Scientist: The target is a DUF1573 domain-containing protein: MKKVFFAVGLVAALAFTSCKDNASDKVKGENVEMAATRDADATVFPTMEFEEKAYDFGNIARGTAVEHVFKFKNTGKAPLVIVDATSTCGCTVPSYPKDPIQPGETGELLVKYNGSGLNAVTKIVTVKANTEKGSETVKITAFVQSAEGPAVNG

The starting nanobody, numbered sequentially along the chain, is: QVQLQESGGGLVQAGGSLRLSCAASGRTDSTIFEGWFRQAPGKEREFVAAVLVDIGKTYNADSVKGRFTISRDNAKNTVSLQMNSLKPEDTAVYYCAAGTSDDADEKNYKYWGQGTQVTVSS

Co-folded model of the target and the binder:
Amino acid sequence: MKKVFFAVGLVAALAFTSCKDNASDKVKGENVEMAATRDADATVFPTMEFEEKAYDFGNIARGTAVEHVFKFKNTGKAPLVIVDATSTCGCTVPSYPKDPIQPGETGELLVKYNGSGLNAVTKIVTVKANTEKGSETVKITAFVQSAEGPAVNG
Amino acid sequence: QVQLQESGGGLVQAGGSLRLSCAASGRTDSTIFEGWFRQAPGKEREFVAAVLVDIGKTYNADSVKGRFTISRDNAKNTVSLQMNSLKPEDTAVYYCAAGTSDDADEKNYKYWGQGTQVTVSS
């Protein structure tokens, strides 16, 4: 007979009480299954499919505001929710739909650039959404000409 | 830290060609733009050419368009400037530069080489 077995009454009483006292034991059964079920439901994702993920404005005069619309479609089976869109600086301002985009519907991401850089520029816009990856990116490029600033002299 | 070393400068007759190279060593950050600037005596430093590293798109100043070609060798981590049909006006110190900013404005280039002299005689 093992000494562990002689502590059975004490271990069983403690195990019985410990199973009830242990917050992880109280949580482990149904909460783990409910969490797993919740995670399984979360694996049904929308898909944000852009027509193009890069746009080139070409040559622009410094200080000239330009904008482009990136069109996308929800090709997934769940509603697409965009929670945020950000850029690397305040010189580039993204604007996105606030309402859910249903499966098969389209949306537009408006990207405004204020022309504040000089020479070659690239700006990345990150769209945070409920897709499997959690985010998508688009890029703009331009060449900002120094000789044609807002002043009339050049 | 990225360290840049130019090579390939020298004296050449008008109409000739030179190829500048810029070797990058050290590192931690990915560069976004790599390029060349030049400064002639008594003038401000000016943009010559740049490459957007991730997609290979290149840019040239109007004054060198059609004559200078920037290229990047990713395996050697070098950027080069092929200069053809050289003119006396191309005489300058040429600087290699690299930036981690999404903007190739001269102020946003973080790393600079020491410069290499190019002299074009008439």

Colleague: Every structure and outcome here comes from a prediction model, and no binding has been measured.

Scientist: The first candidate changes the binder's aspartate 103 to tyrosine. In CDR3, Asp103 rests against the target's Val121. Is predicted binding up, down or flat?

Colleague: Down, and the model finds no reliable pose. An aromatic ring may be too bulky here.

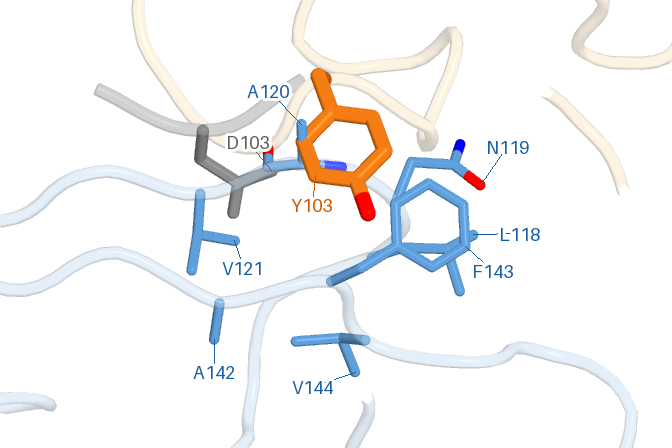
Aspartate 103 to tyrosine, overlaid on the parent's pose near target Val121, with the old side chain gray, the new one orange and the target blue. Dashes in these pictures mark polar contacts in a single prediction; some don't hold up in repeat predictions, and the text doesn't count them.

Scientist: Next come tyrosine 59 to arginine and aspartate 102 to proline. Tyr59, in CDR2, lies against target Ala120 and Phe143. Asp102, in CDR3, hydrogen-bonds to target Thr88, pairs backbones with Thr122 and forms a salt bridge with Lys123. True or false: predicted binding weakens.

Colleague: True, and the placement becomes uncertain. Proline lacks both a charge and a backbone NH, while arginine gives up an aromatic ring. Either could be responsible.

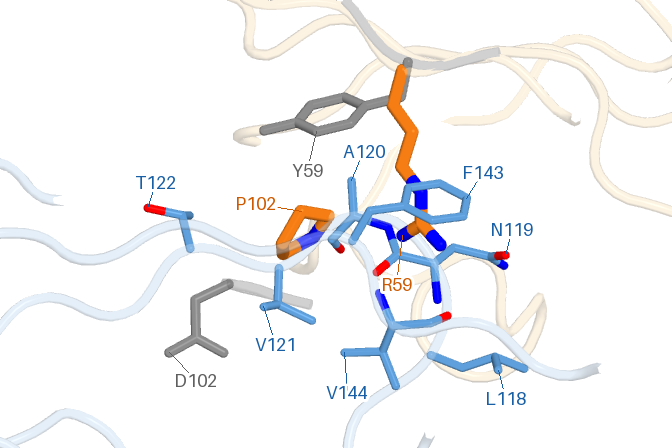
Tyrosine 59 to arginine and aspartate 102 to proline, overlaid near target Ala120, Thr122 and Phe143.

Scientist: Take leucine 52 to methionine with aspartate 105 to alanine. Leu52, in CDR2, touches target Thr122, and Asp105, in CDR3, touches target Leu118. Better, worse or a tie?

Colleague: Predicted worse, with no dependable pose. Flexible methionine might fit Thr122 less snugly, but this pair cannot separate the two effects.

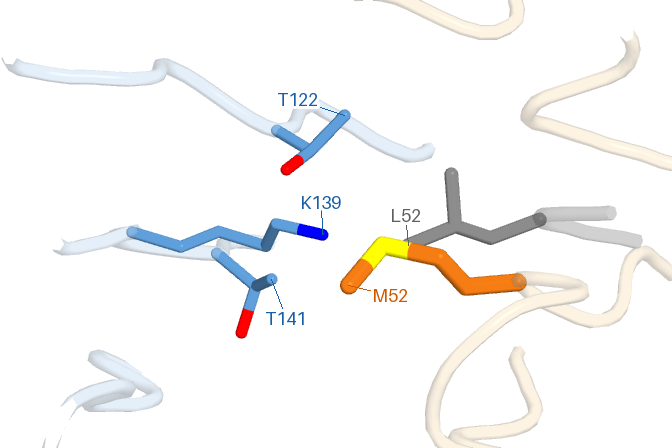
Leucine 52 to methionine beside target Thr122, Lys139 and Thr141.

Scientist: Now leucine 52 to proline with aspartate 54 to threonine. Leu52 meets Thr122, and Asp54, also in CDR2, forms a salt bridge with target Lys139. Does the interface fit better?

Colleague: No, predicted binding worsens and the pose is unresolved. Proline could distort CDR2, and threonine cannot supply the negative charge.

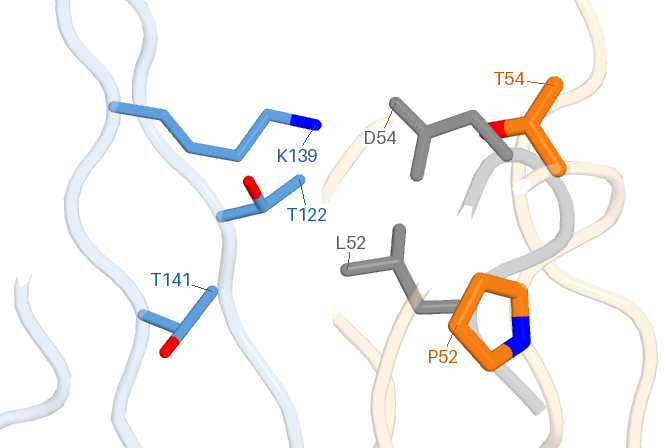
Leucine 52 to proline and aspartate 54 to threonine, overlaid near target Thr122 and Lys139.

Scientist: What about tyrosine 59 to proline with alanine 104 to isoleucine? Tyr59 covers Ala120 and Phe143, while Ala104, in CDR3, nestles against target Ala120 and hydrogen-bonds to its backbone. Up, down or flat?

Colleague: Down in the prediction, without a trustworthy pose. Losing the ring could cost packing, and isoleucine could crowd the backbone pairing.

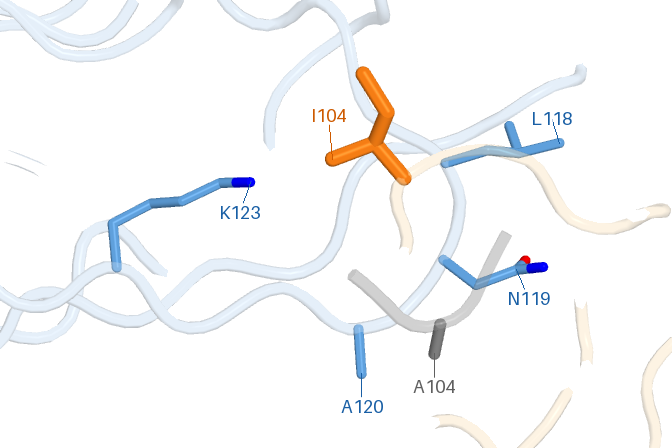
Alanine 104 to isoleucine, overlaid near target Asn119 and Ala120.

Scientist: Consider aspartate 103 to valine, where the aspartate leans on Val121. True or false: the modelled binder is weaker.

Colleague: False, it is predicted to be stronger and becomes the parent. Val103 keeps Val121 and reaches target Gly117, while the binder's Ala104 gains a backbone hydrogen bond to target Asn119. A compact nonpolar side chain probably suits this spot better than a charge or a large ring.

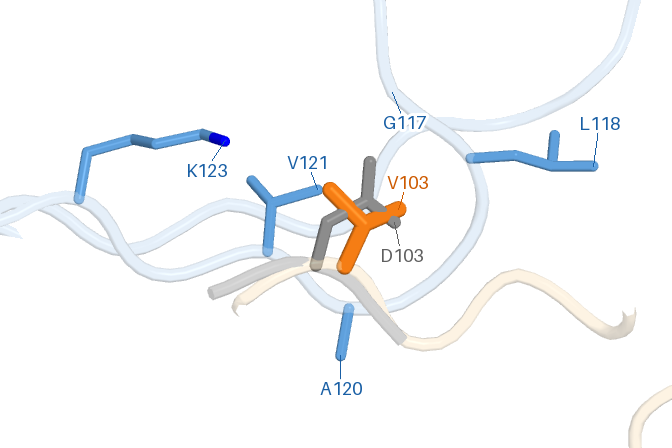
Aspartate 103 to valine beside target Gly117 and Val121.

Scientist: On that parent, aspartate 54 to serine replaces the partner of Lys139. Better, worse or a tie?

Colleague: Far worse by prediction, with no convincing placement. Serine is shorter and neutral, which suggests the salt bridge matters.

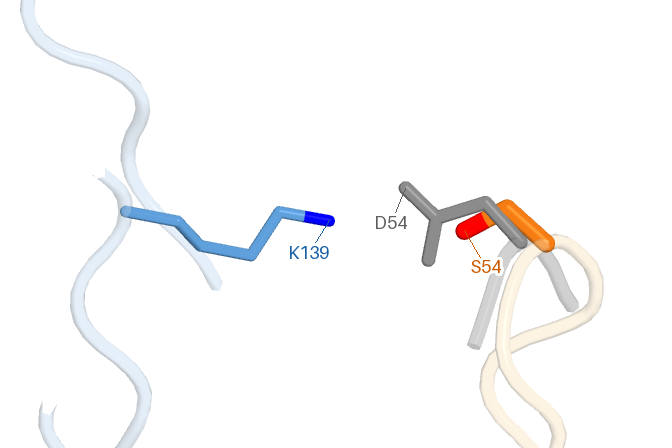
Aspartate 54 to serine, overlaid near target Lys139.

Scientist: Glu34, in CDR1, has no consistent contact with the target. Does glutamate 34 to asparagine improve the fit?

Colleague: No, computed binding worsens. Asn34 makes no lasting contact either, but target Asn119 loses its packing with framework Phe47 and its hydrogen bond with Ala104. Glu34 may support those binder residues indirectly.

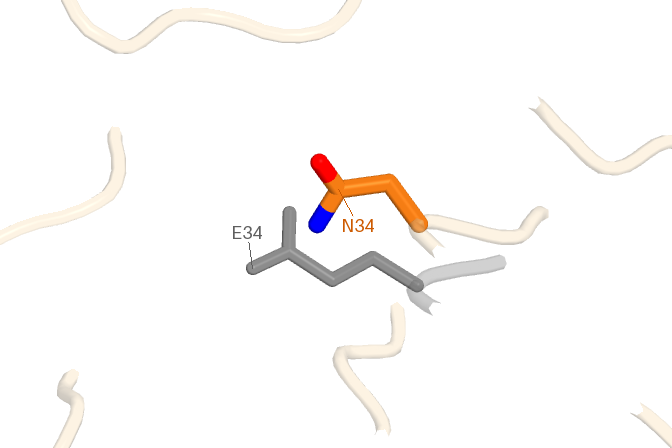
Glutamate 34 to asparagine, with no target residue close enough to draw.

Scientist: Asn108, in CDR3, also lacks a regular target partner. With asparagine 108 to arginine, is binding up, down or flat?

Colleague: Predicted sharply down, and the pose is uncertain. The contacts don't explain this, though a long, positive side chain might disturb the loop.

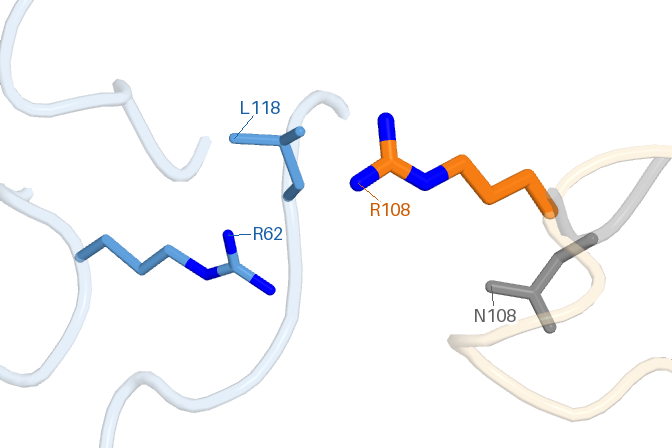
Asparagine 108 to arginine, overlaid near target Arg62 and Leu118.

Scientist: Then aspartate 102 to valine with alanine 104 to serine. Asp102 engages Thr88, Thr122 and Lys123, and Ala104 bonds to Asn119 and Ala120. True or false: predicted binding weakens.

Colleague: True, greatly, and no reliable complex emerges. Valine cannot form the salt bridge, and serine adds polarity against Ala120. This candidate alone cannot apportion the loss.

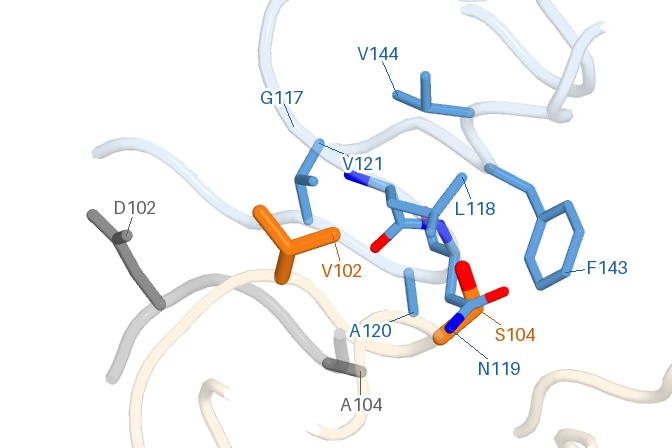
Aspartate 102 to valine and alanine 104 to serine, overlaid near target Asn119, Ala120 and Val121.

Scientist: How would you tag leucine 52 to histidine, at the contact with Thr122: better, worse or tie?

Colleague: Much worse in the model, with no settled pose. A rigid, polar ring may be a poor substitute for leucine's branched hydrocarbon.

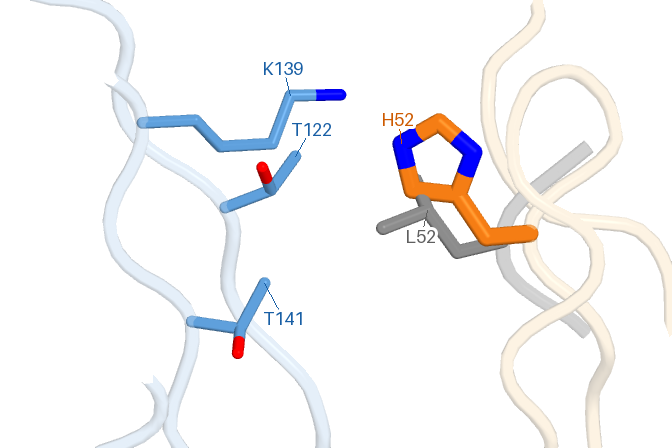
Leucine 52 to histidine, overlaid near target Thr122 and Thr141.

Scientist: Does leucine 52 to phenylalanine improve the fit at that same Thr122 contact?

Colleague: No, predicted binding falls steeply and the placement is doubtful. Phenylalanine is nonpolar too, so leucine's size and shape probably count as well. That agrees with the histidine result and the candidates carrying methionine or proline.

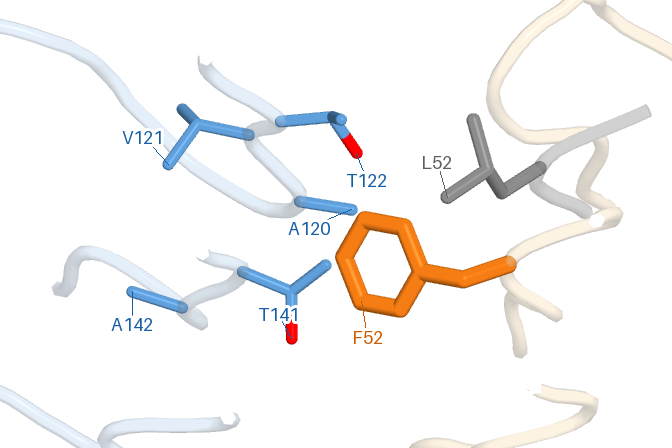
Leucine 52 to phenylalanine beside target Val121, Thr122 and Thr141.

Scientist: Try aspartate 102 to tyrosine, at the residue linking Thr88, Thr122 and Lys123. Up, down or flat?

Colleague: Far down, the model predicts, with no credible pose. Tyrosine can hydrogen-bond, but it is bulky and offers Lys123 no counter-charge.

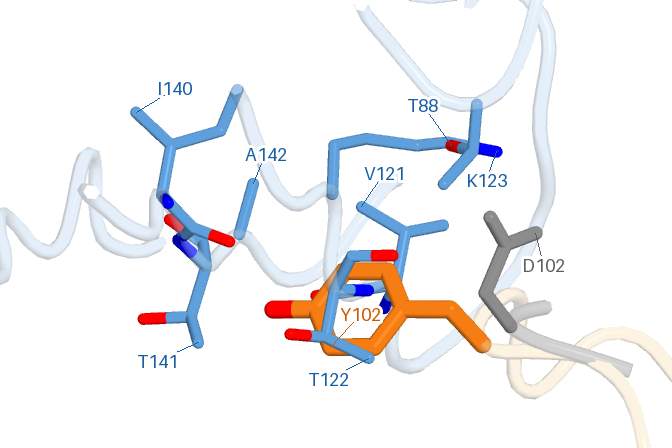
Aspartate 102 to tyrosine, overlaid near target Thr88, Thr122 and Lys123.

Scientist: And aspartate 102 to valine alone, starting from those same contacts? True or false: modelled binding weakens.

Colleague: True, by a wide margin, and the pose is again unresolved. So this mutation is damaging even without Ser104. Valine is close to aspartate in size, which points to the carboxylate as the feature that matters.

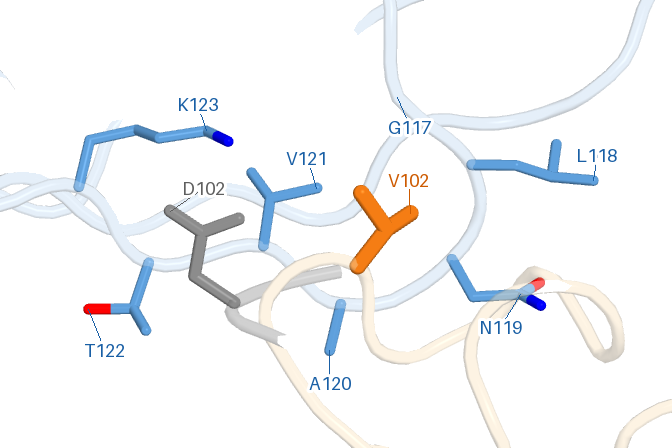
Aspartate 102 to valine, overlaid near target Thr122 and Lys123.

Scientist: Now tyrosine 59 to arginine by itself, where the ring lies on Ala120 and Phe143. Better, worse or a tie?

Colleague: Predicted far worse, with no secure placement. That nonpolar patch seems to prefer a flat ring to a flexible, charged chain, consistent with both earlier pairs that replace Tyr59.

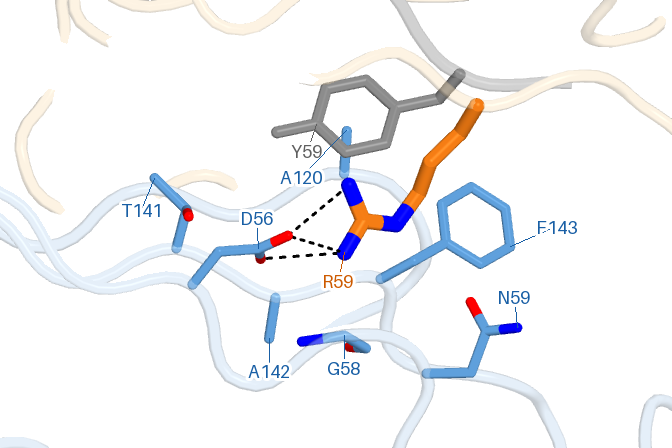
Tyrosine 59 to arginine beside target Ala120 and Phe143.

Scientist: Tyr109, in CDR3, makes no sustained contact with the target. Does tyrosine 109 to phenylalanine improve the fit?

Colleague: Yes, predicted binding improves greatly, and this becomes the parent. Phe109 makes no sustained contact either, so the interface doesn't explain the gain. Removing the hydroxyl might help CDR3 settle against the nanobody's own body.

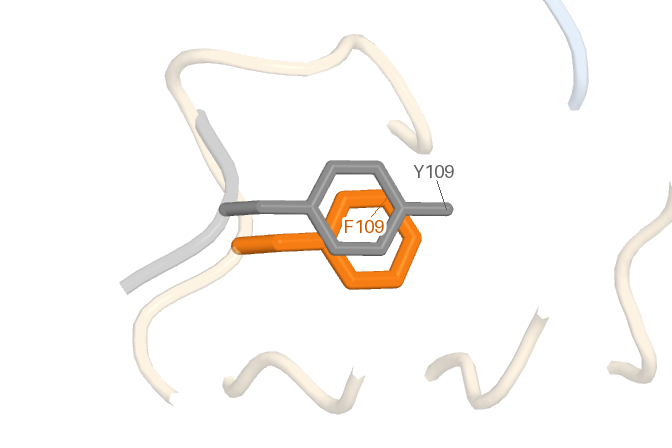
Tyrosine 109 to phenylalanine, with no target residue close enough to draw.

Scientist: Take glycine 99 to threonine with aspartate 105 to alanine, both in CDR3. Gly99 has no persistent target contact, and Asp105 touches Leu118. Up, down or flat?

Colleague: Up in the prediction, so both carry forward. Ala105 still meets Leu118, while Thr99 gains no steady partner. Alanine may suit a leucine neighbor, and threonine may stiffen the loop, but neither is isolated. Ala105 also appears in the unfavorable Met52 candidate, so its own contribution is unclear.

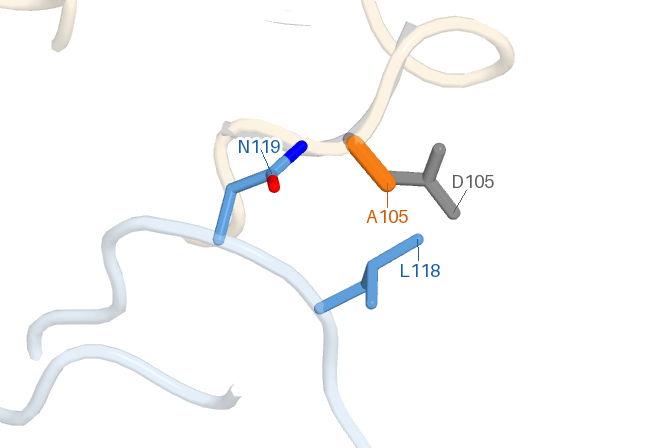
Aspartate 105 to alanine beside target Leu118 and Asn119.

Scientist: Which design comes out best overall?

Colleague: That one, carrying Thr99, Val103, Ala105 and Phe109. It has a confidently modelled interface and is predicted to bind far better than the start: QVQLQESGGGLVQAGGSLRLSCAASGRTDSTIFEGWFRQAPGKEREFVAAVLVDIGKTYNADSVKGRFTISRDNAKNTVSLQMNSLKPEDTAVYYCAATTSDVAAEKNFKYWGQGTQVTVSS

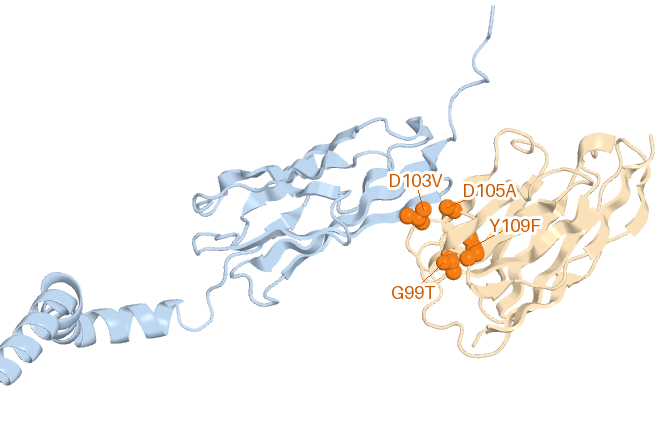
The final complex, with the target pale blue, the binder pale orange and side chains differing from the start as orange spheres.

Scientist: What does this target want from a binder?

Colleague: The predictions favor a binder that follows the target's strand from Ala120 to Lys123 and the loop just before it. Binder positions 102 and 104 pair with that strand's backbone. They favor aspartate at 102 for Lys123 and Thr88, and at 54 for Lys139. Between these charges, they favor close nonpolar packing: leucine at 52 on Thr122, tyrosine at 59 on Ala120 and Phe143, and valine at 103 on Gly117 and Val121.

Alanines at 104 and 105 fit, though neither is tested alone. Phe33 on the strand, Phe47 on Asn119 and Phe143, and Lys57 paired with target Asp56 persist in the binder but are never varied. Away from direct contact, the predictions favor glutamate at 34 and phenylalanine at 109. They argue against neutralizing Asp54 or Asp102, putting aromatic rings at 52, 102 or 103, and placing arginine at 59 or 108.